The target was a SufE family protein from Eggerthellaceae, and the binder was an antibody Fv. The site was a mostly helical surface with exposed aromatic and aliphatic side chains bordered by acidic ones.

Target sequence: MNPACEAQDALVADFEELDDPFFRYEYLLGLAAELPVMSEKDKKRAAKVEGCQSSVWMIVERNDDGTLSFAFESDTLIVRGVLRVMQIVFSERTPADILNCPFNLPARAGLDDLFEAQRRNGMRAIASAIFTQAERAR

Starting Fv: VH: QVQLQESGPGLVKPSQTLSLTCSFSGFSLTTSGIAVGWIRQPSGKGLEWLAYIFFDDFKLYNPSLKSRLTISKDTSKNQVSLKITSVTAADTAVYFCARYTRRGDDYWGQGTLVTVSS VL: DIQMTQSTSSLSASVGDRVTITCRASQRIKNNVAWYQQKPGKAVKLLIYYASNLESGVPSRFSGSGSGTDYTLTISSLQQEDFATYFCQQTKTLPFTFGQGTKLEIK

Structure prediction before any mutation:
């Protein structure tokens, strides 16, 4: 079983148990608190994701075991929550596992209702940036 | 003691922008768990939720009105504002601001009447 | 959108009566229902949240019940100050929608 997809499915289940948009928003805030703060030094070397209304920084590094590690940052609190979701799903995975796991959590978890089209486009841009890095690392 | 009070223009002409301000005291919009928002009531009719804004500037809008609504806040002044563009007679209502929590809208202002008329 | 329907727009009752006001959701909701009291010239008051929980400071003669699509507000012994309009609201799905209200009038 693909561990990236298993992690995504587990997060979808967590959101599905929440009763309303307020609880889902609060869950995202909790996840935002888990995302490590990126230093100014690291932001200078990070790639900035294009197509996002908010500023989003990404660093990707290959581990000795062939998996990829992702570090993220954003200037927007709720976007940090989404980035933590993507980190849980895609960080510490092989490029093959990443590429074989489409990111469909926002639709499945009812998060599309919470966000404007610009925010939804931004989430898609972040996922595309992750997949591009996984292609390069094959 | 939690209090909210609405202020608005009273009368607005069709096609113009309606602007409302909610001033509140007894709490600040500085932590998770609360929002401030707007509900309206046309004369003799039910209540319609319009929008909420949270401490981190996260916003929720009624989807049927979203293209015409803008909610904003000034945390230092304990104020929340709502703008409704391109108003018609259907926007004539009493406008309430309220504090939203997980329990619902637990404190409301007394409302301000806005009439859209030529 | 989830519609909340209060089938009765007006009820007449006397002080001391037991009154039940109903609210039906257009699809199942998970007890994300609140009840409000509105009087002319006064701020709206939250009475009940999560279908059955009494808000602080609300008299114990008020109670809420229901599940699925059917929810009720009950006033066990009506008092003079209880003549008002009562609204239900669902908070399960955006937009958060209200019933059209039930006006409780003196008989």
């Amino acid at each position: 079983m693909n561990p990236a997809c298993e992690a995504q499915d587990a997060l979808v289940a967590d959101f599905e148990e929440l009763d309303d948009p307020f609880f889902r928003y609060e869950y995202l805030l909790g996840l935002a608190a888990e995302l490590p703060v990126m230093s100014e030094k690291d932001k200078k070397r990070a790639a900035k994701v294009e197509g996002c209304q908010s500023s989003v920084w990404m660093i990707v590094e290959r581990n000795d075991d062939g998996t990829l590690s992702f570090a993220f940052e954003s200037d927007t609190l709720i976007v940090r929550g989404v980035l933590r979701v993507m980190q849980i799903v895609f960080s510490e995975r092989t490029p093959a596992d990443i590429l074989n796991c489409p990111f469909n959590l926002p639709a499945r978890a009812g998060l599309d209702d919470l966000f404007e089209a610009q925010r939804r486009n931004g989430m898609r841009a972040i996922a595309s940036a992750i997949f591009t890095q996984a292609e390069r690392a094959r | 003691q939690v209090q909210l009070q609405e202020s608005g223009p009273g009368l607005v002409k069709p096609s113009q922008t309606l602007s409302l301000t909610c001033s509140f005291s007894g709490f600040s919009l500085t932590t998770s768990g609360i929002a401030v928002g707007w509900i309206r009531q046309p004369s003799g009719k039910g209540l319609e939720w319009l929008a909420y804004i949270f401490f981190d500037d996260f916003k929720l809008y009624n989807p049927s009105l979203k293209s015409r609504l803008t909610i904003s806040k000034d945390t230092s002044k304990n104020q929340v504002s709502l703008k409704i563009t391109s108003v018609t007679a259907a926007d004539t209502a009493v406008y309430f601001c309220a504090r939203y929590t997980r329990r619902g809208d637990d404190y409301w202002g007394q409302g301000t009447l806005v009439t859209v008329s030529s | 959108d989830i519609q909340m329907t209060q089938s009765t727009s007006s009820l007449s009752a006397s002080v001391g009566d037991r009154v039940t006001i109903t609210c039906r959701a257009s699809q199942r909701i998970k007890n994300n229902v609140a009840w409000y009291q509105q009087k002319p010239g006064k701020a709206v008051k939250l009475l009940i949240y999560y279908a059955s929980n009494l808000e602080s400071g609300v008299p114990s003669r008020f109670s809420g019940s229901g599940s699925g699509t059917d929810y009720t507000l009950t006033i066990s012994s009506l008092q003079q100050e209880d003549f008002a309009t009562y609204f239900c609201q669902q908070t399960k799905t955006l937009p958060f929608t209200f019933g059209q209200g039930t006006k409780l009038e003196i008989k």

Nobody measured binding here: every structure and outcome came from computational prediction. Numbering runs sequentially along each chain, with no antibody scheme. Binder residues are marked heavy or light, and the rest belong to the target.

At the start, the light chain covered D19, D20 and P21, heavy CDR-H3 lay against F22 and F23, and CDR-H2 spanned F22, Y25, L77, I78, L114 and F115. Each variant was built on the best design so far, which I'll call the template.

With heavy R102I, predicted binding went down sharply. The CDR-H3 arginine had rested against F22 and F23, and with isoleucine the Fv could not be placed reliably. A long side chain ending in a flat cation probably suited those rings better than a short, branched one.

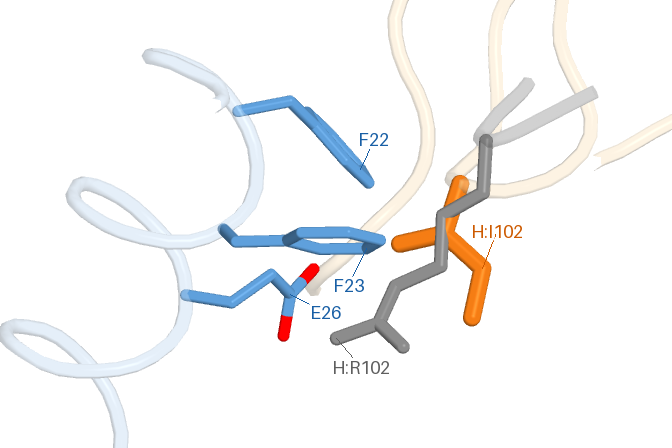
Heavy R102I beside target F22, F23 and E26, with the old side chain gray, the new one orange and target residues blue. Throughout, dashed lines are the polar contacts of just the one model drawn; the text counts only contacts that most of the models share.

For heavy F55W, the prediction was much weaker binding than the template's. This CDR-H2 phenylalanine had leaned on L77, whereas tryptophan gave no dependable complex. Both are hydrophobic, so the larger ring may simply not have fitted.

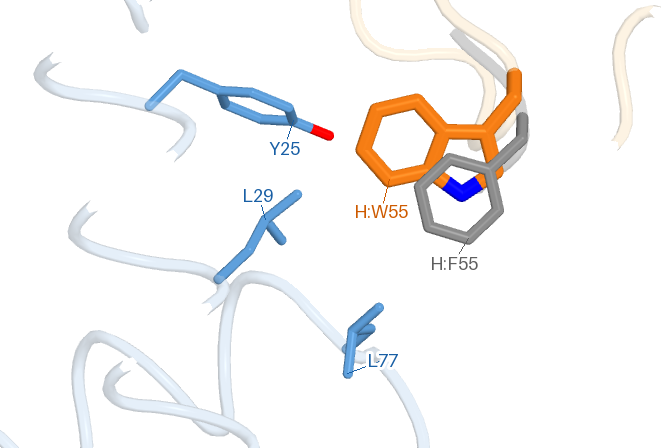
Heavy F55W with target Y25, L29 and L77.

With heavy Y100F and light Y50F swapped in, the Fv ended up a weaker predicted binder. Heavy Y100 had sat against F22, while light Y50 only grazed F23. Each lost a hydroxyl, but the resulting arrangement was uncertain, and this pair alone could not show which loss mattered.

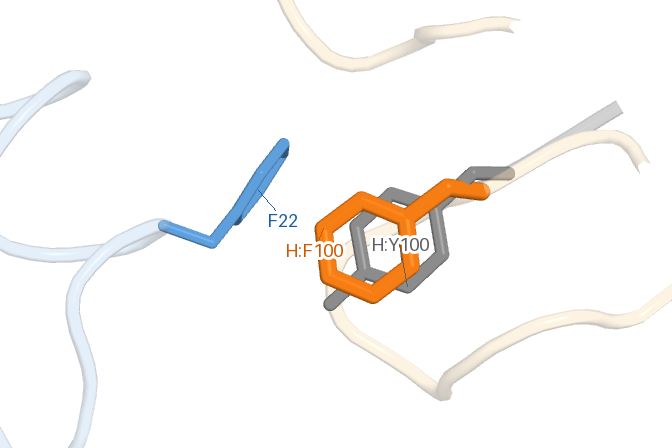
Heavy Y100F, one of the paired changes, next to target F22.

Light K92F was a large predicted regression from the template. The CDR-L3 lysine had lain along D19 and hydrogen-bonded to its backbone, and the variant had no convincing binding mode. Phenylalanine offers neither a side-chain donor nor a positive charge, likely a poor trade beside an acidic loop.

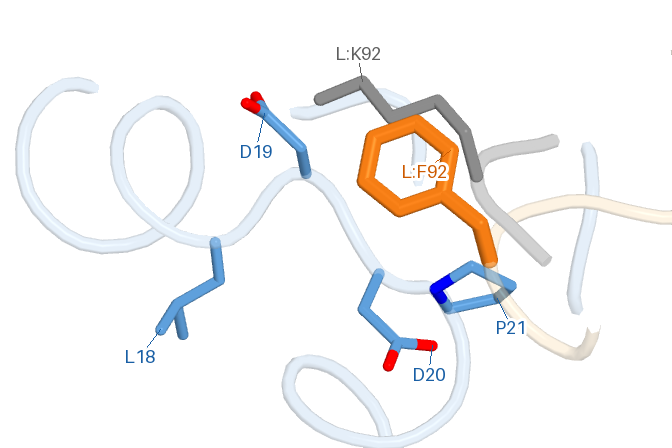
Light K92F near target L18, D19, D20 and P21.

What happened with heavy F58W was that modelled binding fell steeply. The phenylalanine had nestled among Y25, I78, L114 and F115. No trustworthy placement emerged for the variant, so my reading that tryptophan overfilled this hydrophobic patch is only an inference.

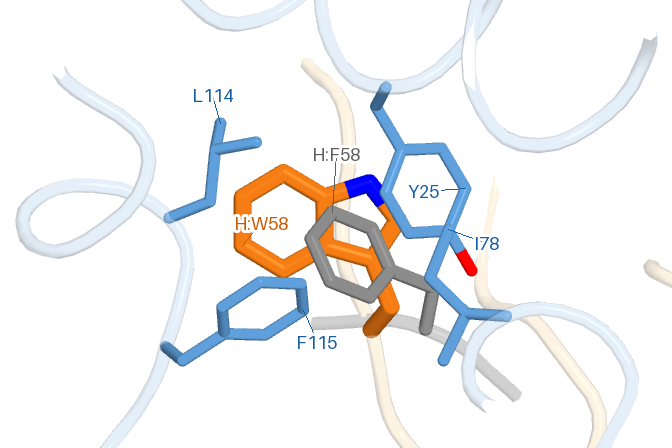
Heavy F58W among target Y25, I78, L114 and F115.

For heavy Y100F alone, the computed call was essentially unchanged binding. The ring still met F22, and heavy K66 picked up a salt bridge to E116. The hydroxyl looked dispensable in this template, which suggested that the earlier pair had suffered from light Y50F or from the combination. The change was not kept.

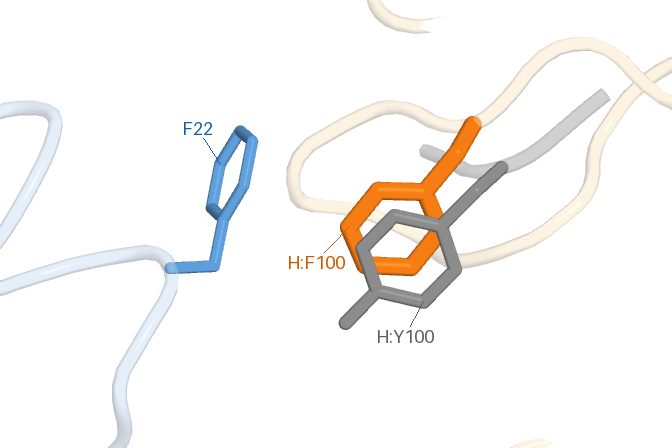
Heavy Y100F on its own, beside target F22.

Swapping in heavy Y61H made a stronger predicted binder. The CDR-H2 tyrosine had only brushed E116, whereas histidine hydrogen-bonded to it, and heavy K66 formed a salt bridge with the same glutamate. That bridge had just appeared without benefit, so the smaller polar ring's hydrogen bond seemed the likelier explanation. This became the template.

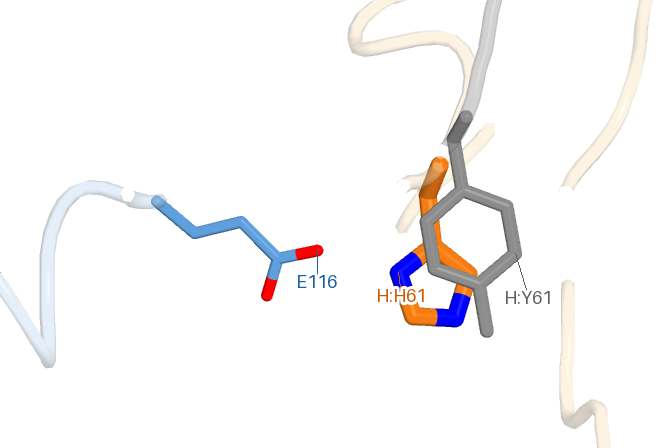
Heavy Y61H alongside target E116.

Heavy F55D was a major step back in predicted binding. In this template the phenylalanine touched both L29 and L77, and with aspartate the docking became unreliable. Leucines offer a carboxylate nothing in return for shedding water. Together with the tryptophan result, this suggested that both size and hydrophobicity mattered here.

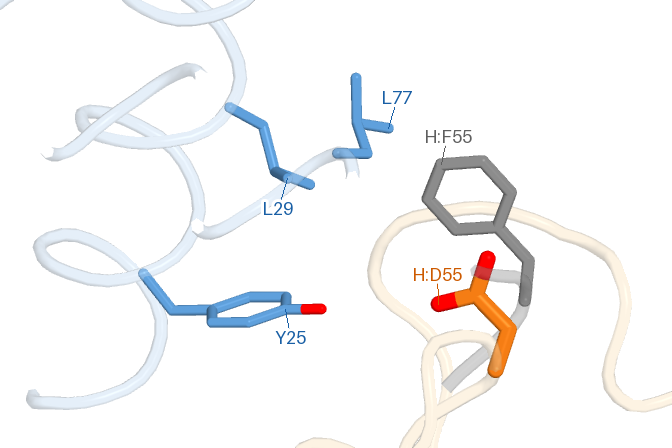
Heavy F55D with target Y25, L29 and L77.

With light T91S, computed binding went up. Threonine and serine alike made only glancing contact with D20 and P21, but nearby light L94 regained the contact with P21 it had at the start. Removing a methyl may have let CDR-L3 settle more comfortably against the proline. The change was carried forward.

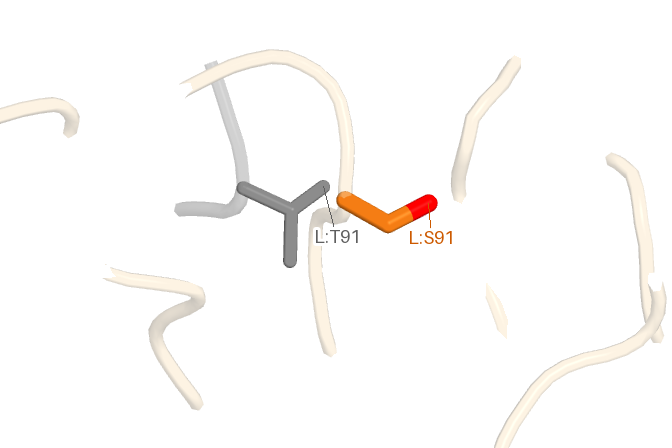
Light T91S, with no target residue close enough to be drawn.

For heavy T101S, the prediction was weakened binding relative to the template. Both residues merely skimmed F22, and heavy R102 even gained a salt bridge to E26, so the contacts did not explain the loss. Threonine's branching may have helped shape CDR-H3.

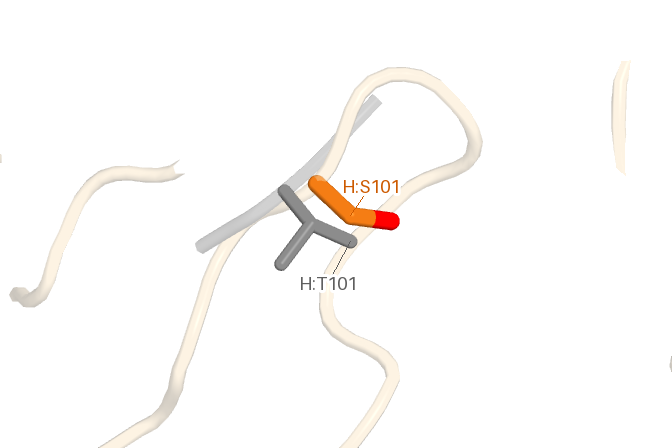
Heavy T101S, with no target residue near enough to show.

With heavy D105V and light F96Y swapped in, the Fv ended up a stronger binder in the model. Heavy position 105 had no consistent target contact before or after. Light F96 had rested on P21; tyrosine kept that contact, pressed against D20, and hydrogen-bonded to D20 and the F22 backbone. D20 also gained a hydrogen bond from heavy Y100 and lost one from light N32.

Adding a hydroxyl to an already well-placed ring was a plausible source of the gain, though neither change was tested alone. Both entered the template.

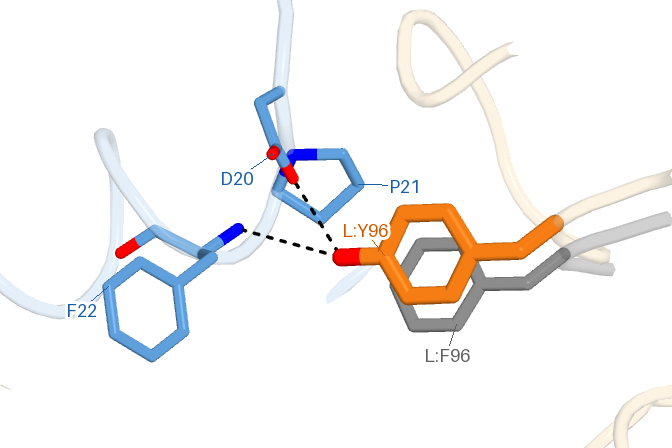
Light F96Y with target D20, P21 and F22.

Heavy A35K was a severe predicted regression. The CDR-H1 alanine had scarcely reached F22, whereas lysine lay against it, and heavy R102 bridged to E26. However, the heavy G33 backbone lost its hydrogen bond to E26, heavy D56 lost its packing against Y25, and light Y96 came off P21. The long side chain probably pushed its neighbours out of position.

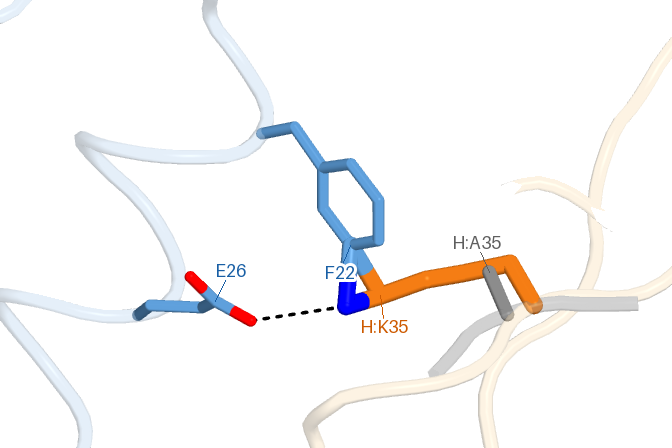
Heavy A35K near target F22 and E26.

What happened with heavy F54V plus light Y50K was that predicted binding dropped. Heavy F54 had spanned F22 and Y25, but valine reached only Y25. At light position 50, lysine contacted F23 as tyrosine had in this template. Heavy A35 and heavy L60 now met F22, while heavy K66 left E116. Losing either aromatic ring could have been responsible.

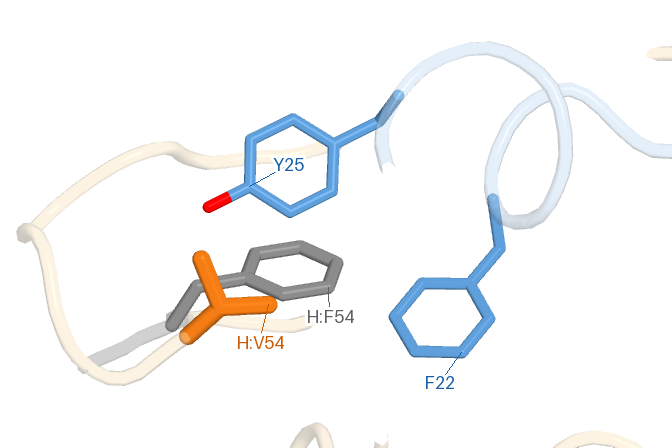
Heavy F54V beside target F22 and Y25.

For heavy F58D, the computed call was greatly weakened binding. The ring had been seated against Y25, L114 and F115, and aspartate left the complex poorly defined. Putting a short, charged group there presumably sacrificed hydrophobic burial. As at heavy position 55, neither a bigger ring nor an acid could stand in for phenylalanine.

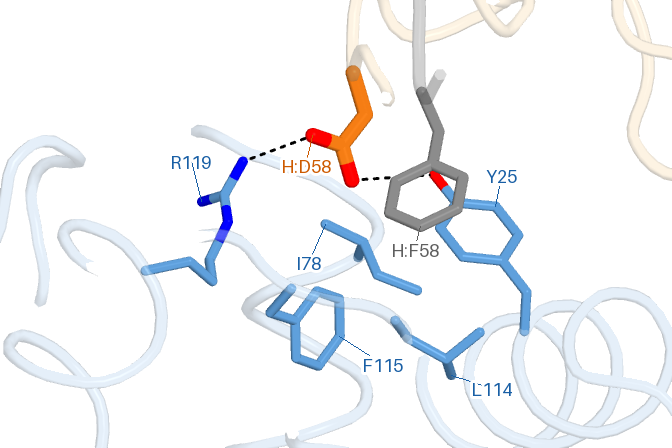
Heavy F58D among target Y25, I78, L114, F115 and R119.

Swapping in heavy G33R left the Fv predicted to bind much like the template. Glycine's backbone hydrogen bond to E26 disappeared, and arginine only grazed F22 and E26. Meanwhile heavy S32 met Y25, and heavy R102 settled against E26 with a salt bridge. The gains and loss may have cancelled, and the template kept its glycine.

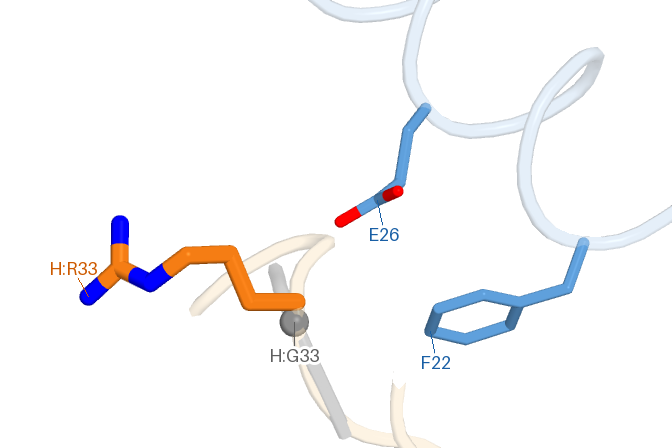
Heavy G33R with target F22 and E26.

Heavy F54I was a predicted regression from the template. Isoleucine still touched both F22 and Y25, but heavy D56 lost L77. As in the valine variant, heavy A35 and heavy L60 met F22 and heavy K66 lost E116. The repeated shift suggested that a branched aliphatic side chain could not reproduce the fit of a flat ring.

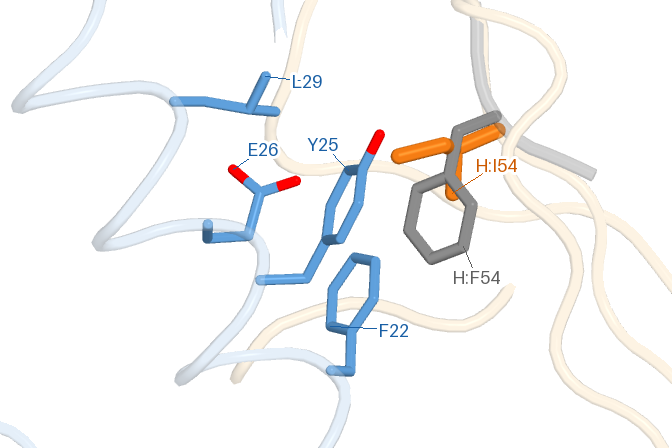
Heavy F54I near target F22, Y25, E26 and L29.

With light S91R, expected binding stayed about level. Serine had sat at the fringe of D19, D20 and P21. Arginine formed a salt bridge to D20, and light K30 formed one to D19, but light Y96 lost its hydrogen bond to the F22 backbone. That loss and the cost of desolvating charges may have offset the bridges, and serine stayed.

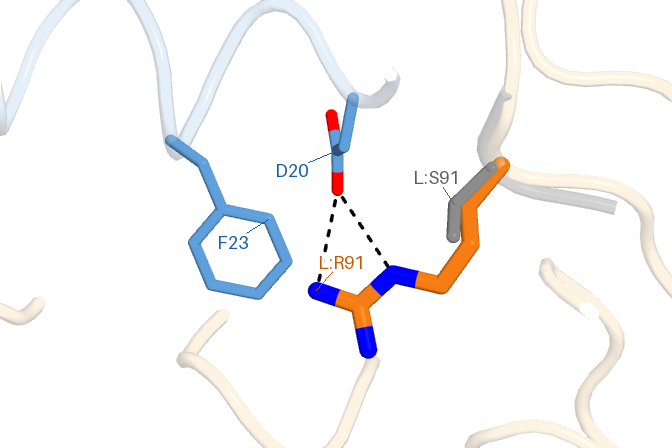
Light S91R beside target D20 and F23.

The best design overall carried heavy Y61H, heavy D105V, light T91S and light F96Y. It was predicted to bind far better than the starting Fv, with a confidently modelled interface.

Final Fv: VH: QVQLQESGPGLVKPSQTLSLTCSFSGFSLTTSGIAVGWIRQPSGKGLEWLAYIFFDDFKLHNPSLKSRLTISKDTSKNQVSLKITSVTAADTAVYFCARYTRRGVDYWGQGTLVTVSS VL: DIQMTQSTSSLSASVGDRVTITCRASQRIKNNVAWYQQKPGKAVKLLIYYASNLESGVPSRFSGSGSGTDYTLTISSLQQEDFATYFCQQSKTLPYTFGQGTKLEIK

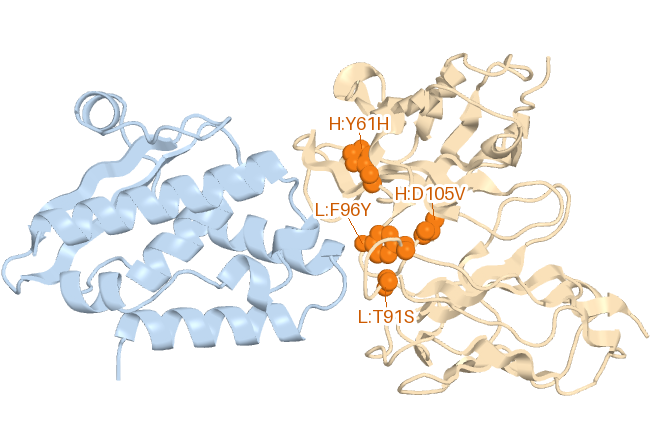
The whole final complex, with the target pale blue, the binder pale orange and side chains that differ from the start as orange spheres.

For this target, the predictions favored an aromatic core of closely matched size: heavy F54 against F22 and Y25, heavy F55 against L29 and L77, and heavy F58 against Y25, L114 and F115. They also favored arginine at heavy 102, over F22 and F23, and a small residue at heavy 35.

Along the acidic edge, they favored lysine at light 92 by D19 and hydrogen-bond donors around D20, supplied by heavy Y100 and light Y96, the latter tested only together with heavy V105. Serine at light 91 and histidine at heavy 61 also helped, although the histidine's hydrogen bond to E116 was not among the final contacts.

The things to avoid, going by these predictions, were tryptophan or aspartate at heavy 55 and 58, branched aliphatics at heavy 54 and 102, phenylalanine at light 92, lysine at heavy 35 and trimming heavy T101 to serine. Extra salt bridges were not enough by themselves, even on this acidic surface. The favored designs kept the hydrophobic core intact and made modest changes around its rim.